# Designing a minibinder for an McjB C-terminal domain protein

The target is the microcin J25-processing protein McjB C-terminal domain-containing protein from Hyphomicrobiales.

Target sequence: MVDGPLLRALFRCHLWASARLMPILIANRSFEDVLKWAPLASPAPYRGLPAPYIVARVNRAVRHPWLMRDRRCLREGLLGHRFLRLAGFDPQLHFGVDPKSLQASRLAAHCWVCLDGKPVVSDSLPGMVEIYRHPATAATKVRSA

Starting minibinder: SSPEELRRLRRRALKAIGKILIPEFGPAAGRSLSDEEDRALRRELRRIIVEILRIEHPGESDEEIERYFEN

Modelled complex:
């Protein structure tokens, strides 16, 4: 596997900068625009980096308690999806809503990232109903009859 | 066409969530939904979630689906 100290250093710098810019760049944007940060296709300059390494670095990069705590799961999901894609993986970003919260004062939602159907960034929570999937690969086409 | 219907339902759900300004997806970056607009969007989201559950859990009764929304 081709991953060396230079590649990891470039990755870490790129990720750290992205994590700092992301709160500004997604502010006051529609969710469709926000999802552009999770590209469906891209070159893979970080091909060779292991997924666990990428995930751990993403988790560390979004831990800013004084900045934007209540958007941490979205930032982590977007960055995780983005940088896994940039390493050549085929991630899927999932969004869920707690249906019990529809009658509460605040709606509770959560997002997480899967590789091959397994959560790798965060995880689904009990009682969440999945309301969106990016990309929607399993539902992108009607099966031929 | 359950896969296509599910995708459409999920897109509608995403639009509704974007308007409600939930904490996990966005701070209160200033949107001014009236209480009535917020309630209407929550009712629409509820309807969408019910349809998603029916597609994903076709063997569940209406009572079992309703339990997802109960404390």
């Amino acid at each position: 596997m081709v991953d060396g100290p230079l590649l990891r250093a470039l990755f870490r710098c790129h990720l750290w900068a992205s994590a700092r810019l992301m709160p500004i760049l997604i502010a006051n944007r529609s969710f469709e625009d926000v999802l552009k940060w999770a590209p469906l296709a891209s070159p893979a300059p970080y091909r060779g980096l292991p997924a666990p390494y990428i995930v751990a670095r993403v988790n560390r990069a979004v831990r800013h308690p004084w900045l934007m705590r209540d958007r941490r799961c979205l930032r982590e999901g977007l960055l995780g999806h983005r940088f896994l894609r940039l390493a050549g993986f085929d991630p899927q970003l999932h969004f869920g809503v707690d249906p019990k919260s529809l009658q509460a004062s605040r709606l509770a939602a959560h997002c997480w990232v899967c590789l091959d159907g397994k959560p790798v960034v965060s995880d689904s929570l009990p009682g969440m109903v999945e309301i969106y999937r990016h990309p929607a690969t399993a539902a992108t086409k009607v099966r031929s009859a | 066409s359950s896969p296509e219907e599910l995708r459409r339902l999920r897109r509608r759900a995403l639009k509704a969530i974007g308007k409600i300004l939930i904490p996990e997806f966005g701070p209160a970056a200033g949107r001014s939904l009236s209480d009535e607009e917020d309630r209407a969007l929550r009712r629409e989201l509820r309807r969408i979630i019910v349809e998603i559950l029916r597609i994903e859990h076709p063997g569940e009764s209406d009572e079992e689906i309703e339990r997802y929304f109960e404390n």

All structures and binding outcomes here are computed predictions, not laboratory measurements.

## Helix 2 and the target's 97–107 stretch

The first variant combines Pro23→Gly, Arg42→Tyr and Phe69→Leu, and predicted affinity falls sharply. Arg42, in binder helix 2, donates hydrogen bonds to the backbone of target Ser101, Leu102, Ala104 and Ser105. Tyrosine trades these for a backbone bond to target Leu107. In helix 3, Leu69 keeps target Pro99 but loses Leu102, while Gly23 in helix 1 loses target Arg106. The binder also moves, so no single swap can be blamed.

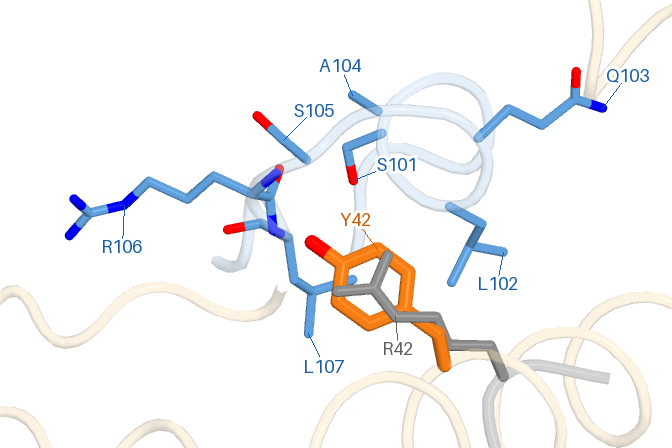
Arg42→Tyr beside target residues Ser101 to Leu107, with the old side chain gray, the new one orange and the target's residues blue. Throughout, dashed lines are the polar contacts of just the one model drawn; only those that persist from model to model count as bonds in the text.

Together, Ile20→Met, Ile49→Val and Asn71→Lys are predicted to be harmless. Met20 in helix 1 meets target Leu107 as isoleucine does, and the binder's terminal residue still only grazes target Lys100. The smaller Val49 in helix 2 keeps target Val129 but loses Ile131, apparently at little cost. The starting sequence remains the working design.

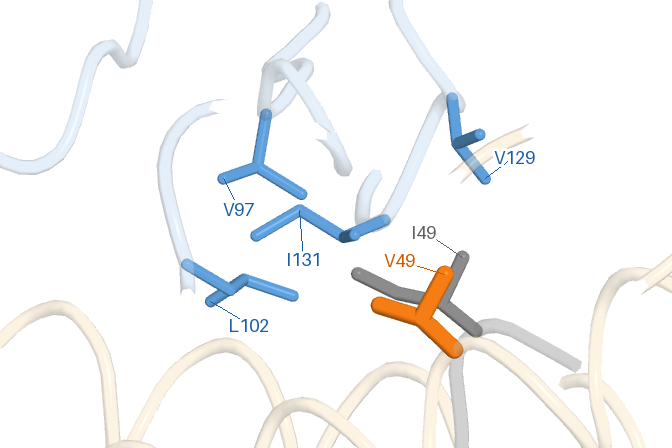
Ile49→Val with target Val97, Leu102, Val129 and Ile131.

With Gly26→Ala and Ile49→Met, predicted affinity rises. Met49 gives up target Ile131 but reaches Val97 and Pro99 as well as Val129, so a long, flexible side chain may suit this spread-out hydrophobic patch. Ala26, in the loop after helix 1, picks up target Ala27. The binder resettles, bringing its Phe25 against target Arg71, and the credit cannot be divided between the swaps. Both enter the working design.

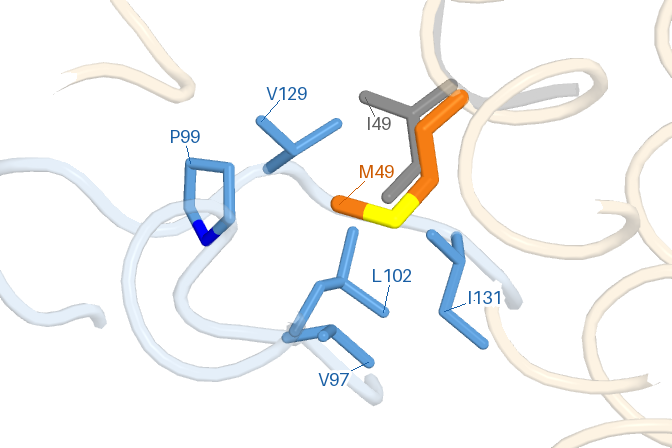
Ile49→Met with target Val97, Pro99, Leu102, Val129 and Ile131.

## Helices 1 and 2 along the hydrophobic face

Pairing Leu21→Pro with Leu53→Trp is predicted to be harmful. Leu21 rests against target Leu107, whereas proline makes no lasting contact and, lacking a backbone NH, may distort helix 1. In helix 2, Trp53 adds bulk but finds no partner beyond target Val129. The binder shifts, and the salt bridge from its Glu24 to target Arg71 disappears.

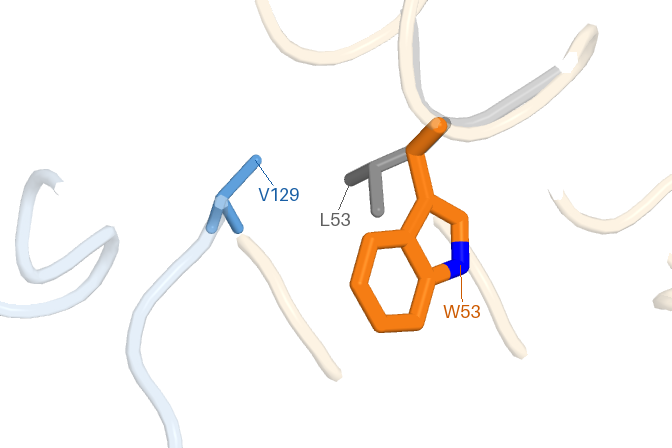
Leu53→Trp beside target Val129.

Arg10→Ser, Ile17→Tyr and Arg42→Met leave predicted affinity about level. In helix 1, Tyr17 retains target Val97 and Ile131 and adds Phe31, Phe95 and Ala109. Ser10 bonds to the backbone of target Ile131 and removes a positive charge near target Arg133. Met42 abandons arginine's backbone bonds and lies against target Leu102 and Leu107. Either those bonds are dispensable or the gains offset their loss. The working design is unchanged.

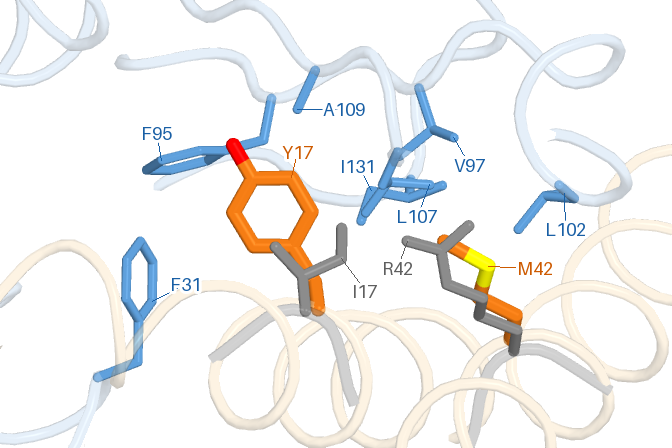
Arg42→Met and Ile17→Tyr among target Phe31, Phe95, Val97, Leu102, Leu107, Ala109 and Ile131.

Predicted affinity falls with Ala13→Leu, Leu14→Val and Phe25→Met, all in helix 1. Ala13 nestles against target Ile131, and leucine loses that contact, perhaps because the spot suits something small. Val14 keeps target Phe31 and Tyr132. Met25 leaves target Ile26 and Arg71 for Leu74, Phe95, Ala109, His110 and Cys111, a reminder that more neighbours need not mean a better design.

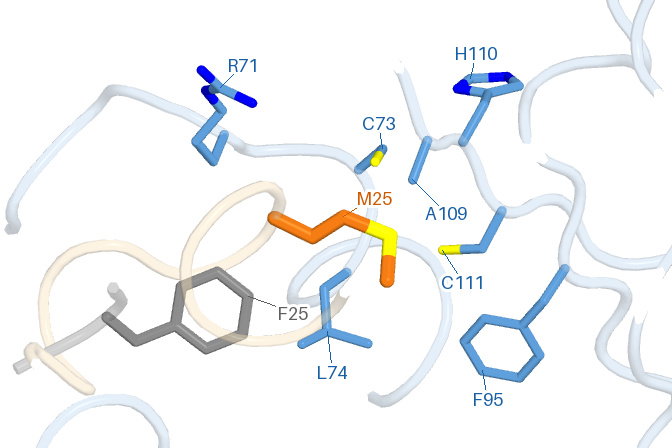
Phe25→Met, with the old binder overlaid on the new pose, near target Arg71, Leu74, Phe95, Ala109, His110 and Cys111.

The variant carrying Leu45→Glu, Tyr68→His and Glu70→Asn is predicted to be harmless. Glu45 in helix 2 keeps target Leu102 but loses Leu107. Near the binder's C-terminus, His68 loosens its hold on target Pro99, and both new residues lose backbone bonds to target Lys100. As the binder moves, its Arg10 forms a salt bridge with target Glu130, which may compensate. None of these swaps is kept.

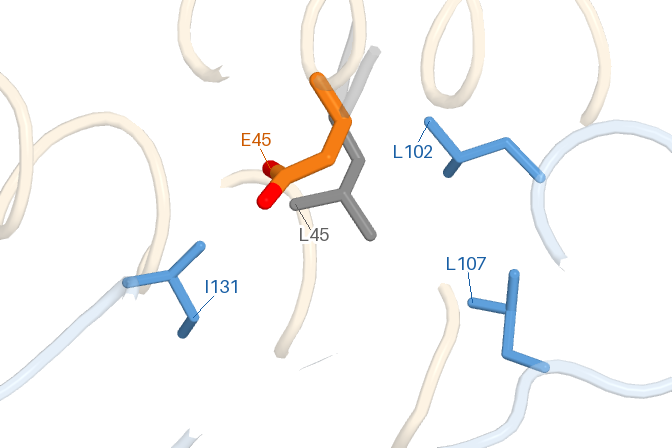
Leu45→Glu with target Leu102, Leu107 and Ile131.

Ile17→Tyr returns alongside Ser32→Arg, and predicted affinity holds steady. The ring again covers more hydrophobic surface, adding target Phe31, Leu107 and Ala109, while binder loop position 32 stays clear of the target. Binder Leu45 and Ile52 lose their contacts with target Leu107 and Ile131 respectively, so the tyrosine may simply displace other useful packing.

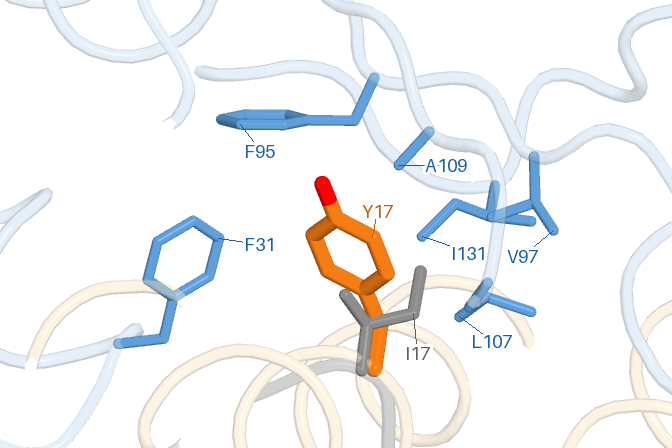
Ile17→Tyr among target Phe31, Phe95, Val97, Leu107, Ala109 and Ile131.

Gly18→Ser with Leu53→Ile is predicted to be harmless. Ser18 in helix 1 only brushes target Phe31 and Glu32, and Ile53 meets target Val129 as leucine does. The binder shifts and loses the salt bridge from its Glu24, suggesting that this bridge is not essential. The working design stands.

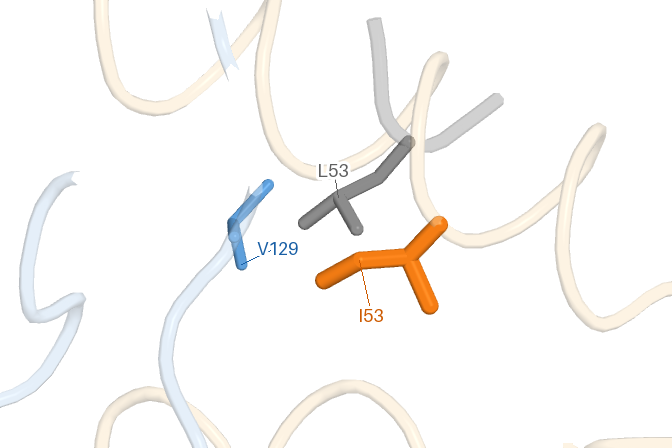
Leu53→Ile beside target Val129.

## Around target Leu102 and helix 3

Combining Ala13→Tyr, Arg42→Leu and Leu45→Ile is predicted to be harmful. Tyr13, like leucine before it, loses target Ile131, strengthening the inference that this position should stay small. Leu42 touches target Leu102 but cannot make arginine's hydrogen bonds. Ile45 nearly loses Leu102 and lets go of target Leu107, so the packing here thins too.

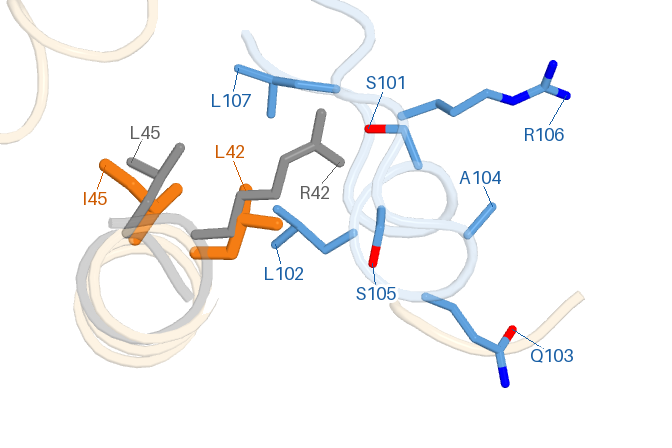
Arg42→Leu and Leu45→Ile along target Ser101 to Leu107.

Arg42→Phe and Glu70→Phe bring a steep fall in predicted affinity. Phe42 lies against target Leu102, Ser105, Arg106 and Leu107 but offers their backbone no hydrogen bonds. Phe70 touches target Gln103, while binder positions 68 and 70 both lose their backbone bonds to target Lys100. Since methionine is tolerated at 42 and both aromatic variants fare badly, a rigid ring may fit poorly here, though neither is tested alone.

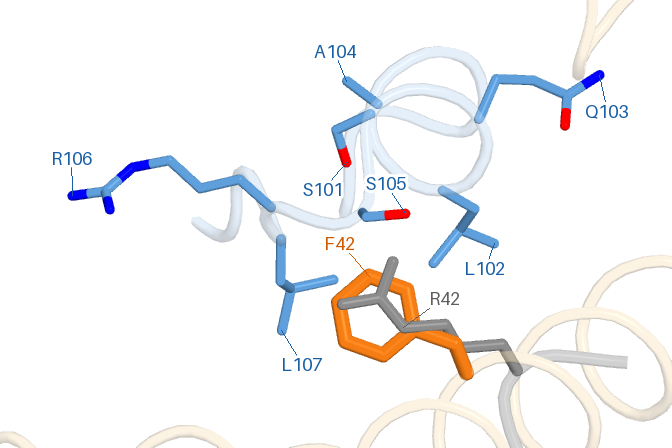
Arg42→Phe along target Ser101 to Leu107.

Glu24→His with Phe69→Val is predicted to be very harmful. His24 still touches target Arg71 but forms no salt bridge, a loss that other variants tolerate. Val69, like the earlier leucine, keeps target Pro99 and loses Leu102, and neighbouring binder Tyr68 loses its contacts too. The likelier cause is removal of the Phe69 ring, which is broad enough to span Pro99 and Leu102.

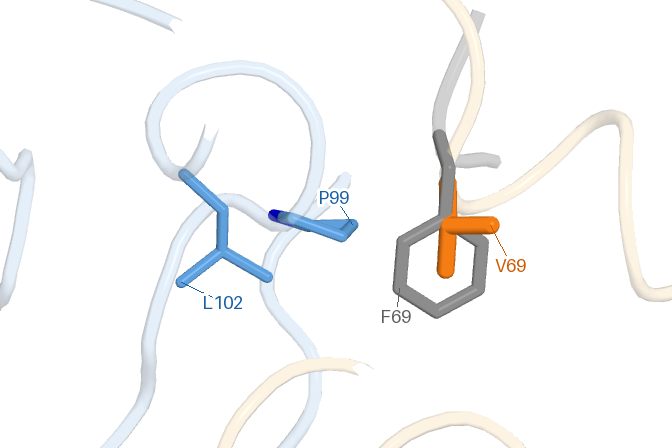
Phe69→Val with target Pro99 and Leu102.

Predicted affinity is essentially unchanged by Gly18→Asn, Arg42→Leu and Tyr68→Trp. In a shifted pose, Leu42 touches target Leu107 and again lacks the backbone bonds. Asn18, however, bonds to the backbone of target Phe31 and Glu32, and Trp68 extends from target Pro99 to Gly127 and Val129. These gains may cover the loss, but the variant is not carried forward.

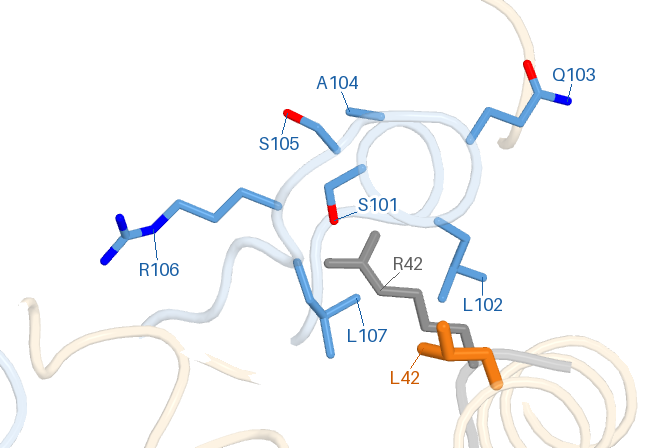
Arg42→Leu along target Ser101 to Leu107.

Ala26→Val plus Tyr68→Glu is predicted to be harmless. Val26 loses target Ala27, and Glu68 loses target Pro99 while retaining its backbone bond to Lys100. The binder moves, and its Phe25 finds target Phe31 and Phe95. Having accepted histidine, tryptophan and glutamate, position 68 looks permissive.

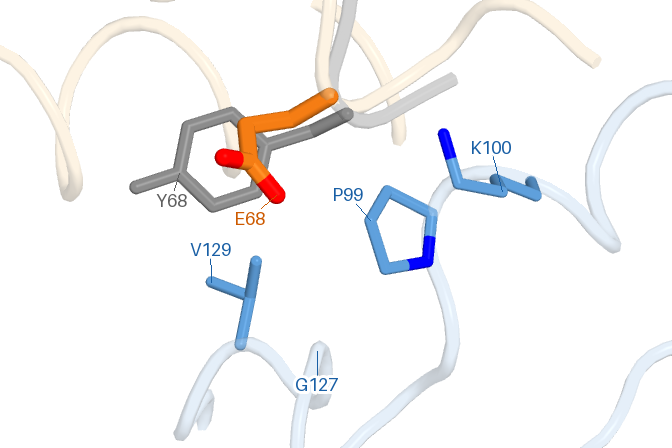
Tyr68→Glu with target Pro99, Lys100, Gly127 and Val129.

For Lys15→Tyr and Arg67→Gln, predicted affinity falls. Position 15 in helix 1 has no lasting target contact either way, and position 67 in helix 3 only skims target Lys100. The contacts do not explain this result.

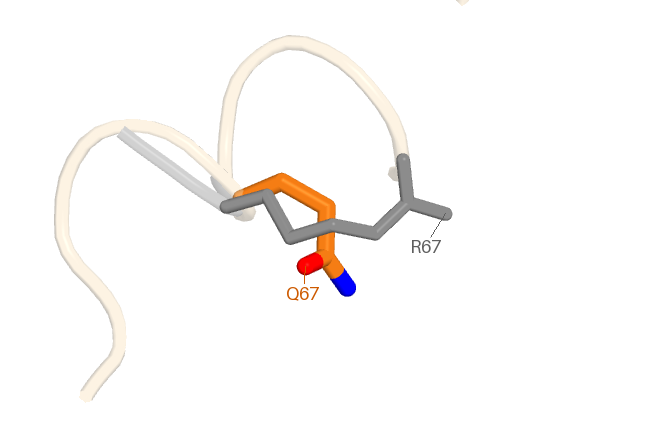
Arg67→Gln, with no target residue near enough to be drawn.

## The two ends of helix 1

Phe25→Leu, Ala29→Phe and Ile52→Met are together predicted to be helpful. Leu25 keeps target Ile26 and trades Arg71 for Leu74 and Arg75. In the following loop, Phe29 reaches target Pro23 and Ala27, giving these small nonpolar residues a broad surface to rest against. Met52 in helix 2 retains target Ile131. Meanwhile binder Arg10 forms hydrogen bonds to target Tyr132 and the backbone of Arg133. Any of these changes may contribute, and all three swaps join the working design.

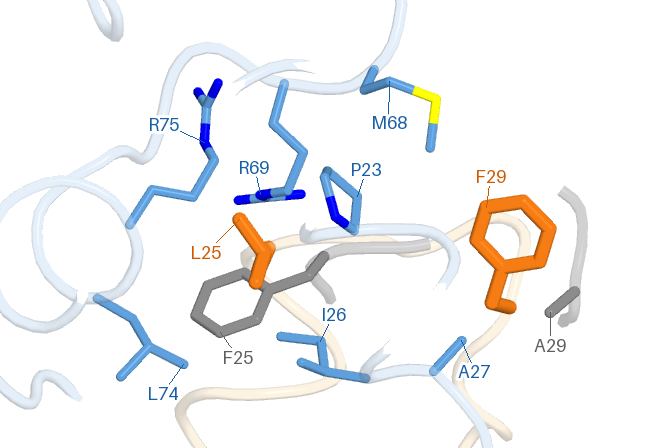
Phe25→Leu and Ala29→Phe, with the old binder overlaid on the new pose, near target Pro23, Ile26, Ala27, Leu74 and Arg75.

With Arg10→Tyr, Leu25→Val and Leu53→Tyr, predicted affinity falls a long way. Tyr10 still touches target Tyr132 but loses arginine's hydrogen bonds and its reach to target Ala136. Val25 keeps leucine's partners and adds target Pro23, making it a less obvious suspect. Tyr53 loses target Val129, and binder Phe69 loses target Leu102 and a backbone bond to Gln103.

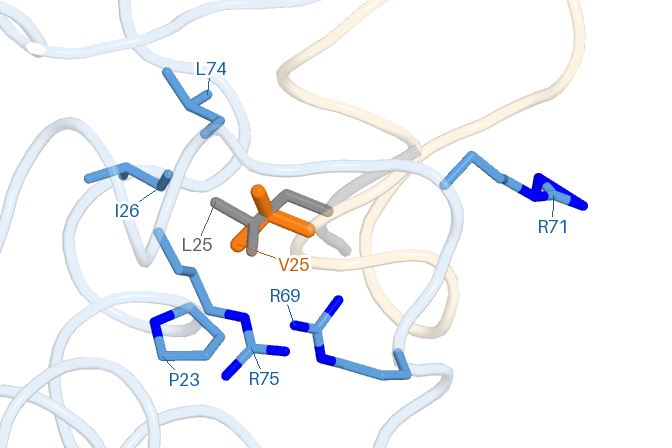
Leu25→Val with target Pro23, Ile26, Arg69, Arg71, Leu74 and Arg75.

Arg10→Tyr, now with Asp38→Ser, is predicted to be strongly harmful. Tyr10 again lacks the hydrogen bonds, the binder shifts, and its Phe69 loses the bond to target Gln103. Asp38 in helix 2 only grazes target Leu107, so position 10 is the likelier cause, although aspartate could matter within the binder's own fold.

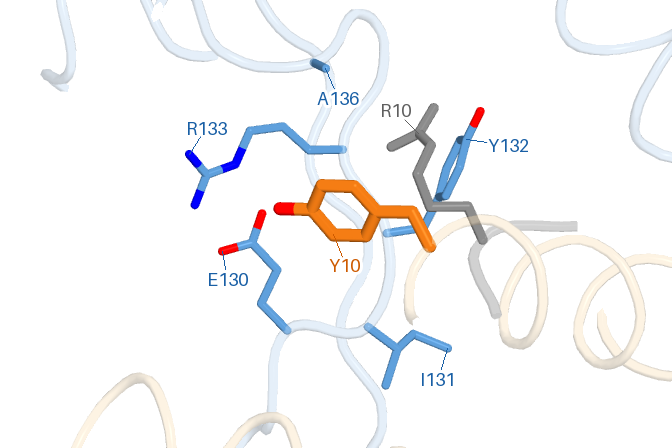
Arg10→Tyr with target Glu130, Ile131, Tyr132, Arg133 and Ala136.

Arg10→Ser with Asp38→Asn lowers predicted affinity. Ser10 touches target Tyr132 without the hydrogen bonds, Asn38 makes no lasting contact, and binder Leu14 loses target Leu35. Serine is tolerated in an earlier variant, but there it bonds to target Ile131, has different companion swaps and replaces an arginine without these bonds. Arg10's value therefore seems to depend on its setting.

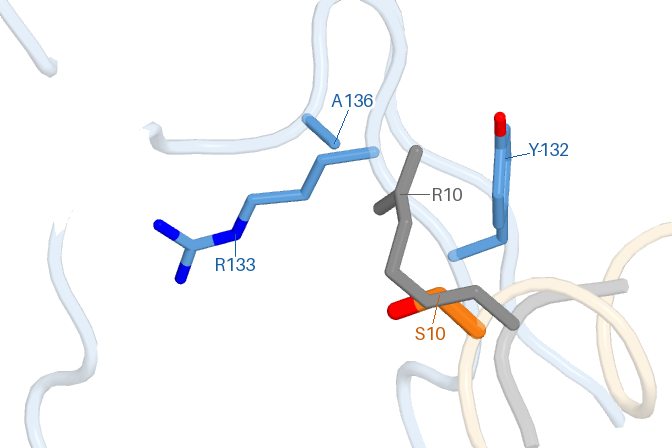
Arg10→Ser with target Tyr132, Arg133 and Ala136.

## What the target wants from a binder

The best design carries Phe25→Leu, Gly26→Ala, Ala29→Phe, Ile49→Met and Ile52→Met. Its predicted affinity is higher than the starting design's, and its interface is modelled with confidence.

Final sequence: SSPEELRRLRRRALKAIGKILIPELAPAFGRSLSDEEDRALRRELRRIMVEMLRIEHPGESDEEIERYFEN

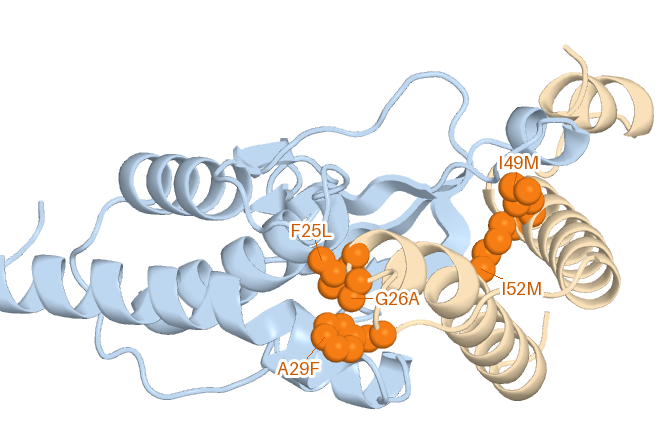
The final complex, with the target pale blue, the binder pale orange and side chains that differ from the start as orange spheres.

The predictions favor a broad hydrophobic face. Binder Leu14, Ile17 and Leu21 cover the region around target Phe31 and Phe95, with a small Ala13 against target Ile131. Leu25 and Phe29 extend the face to target Leu74, Ile26, Pro23 and Ala27. Flexible Met49 spans target Val97, Pro99, Leu102 and Val129, flanked by Met52 at target Ile131 and a medium aliphatic residue at 53. The aromatic Phe69 bridges target Pro99 and Leu102.

At the edges, the predictions favor binder Arg10, bonded to target Tyr132 and the Arg133 backbone. Arg42 suits the backbone of target Ser101, Leu102, Ala104 and Ser105, although methionine or leucine can stand in alongside other swaps. Binder positions 18 and 68 allow variety.

They disfavor bulk at binder position 13, proline at 21, aromatic rings at 10, 42 or 53, and smaller side chains at 69. Because every variant combines swaps, these preferences are inferences from patterns across the variants.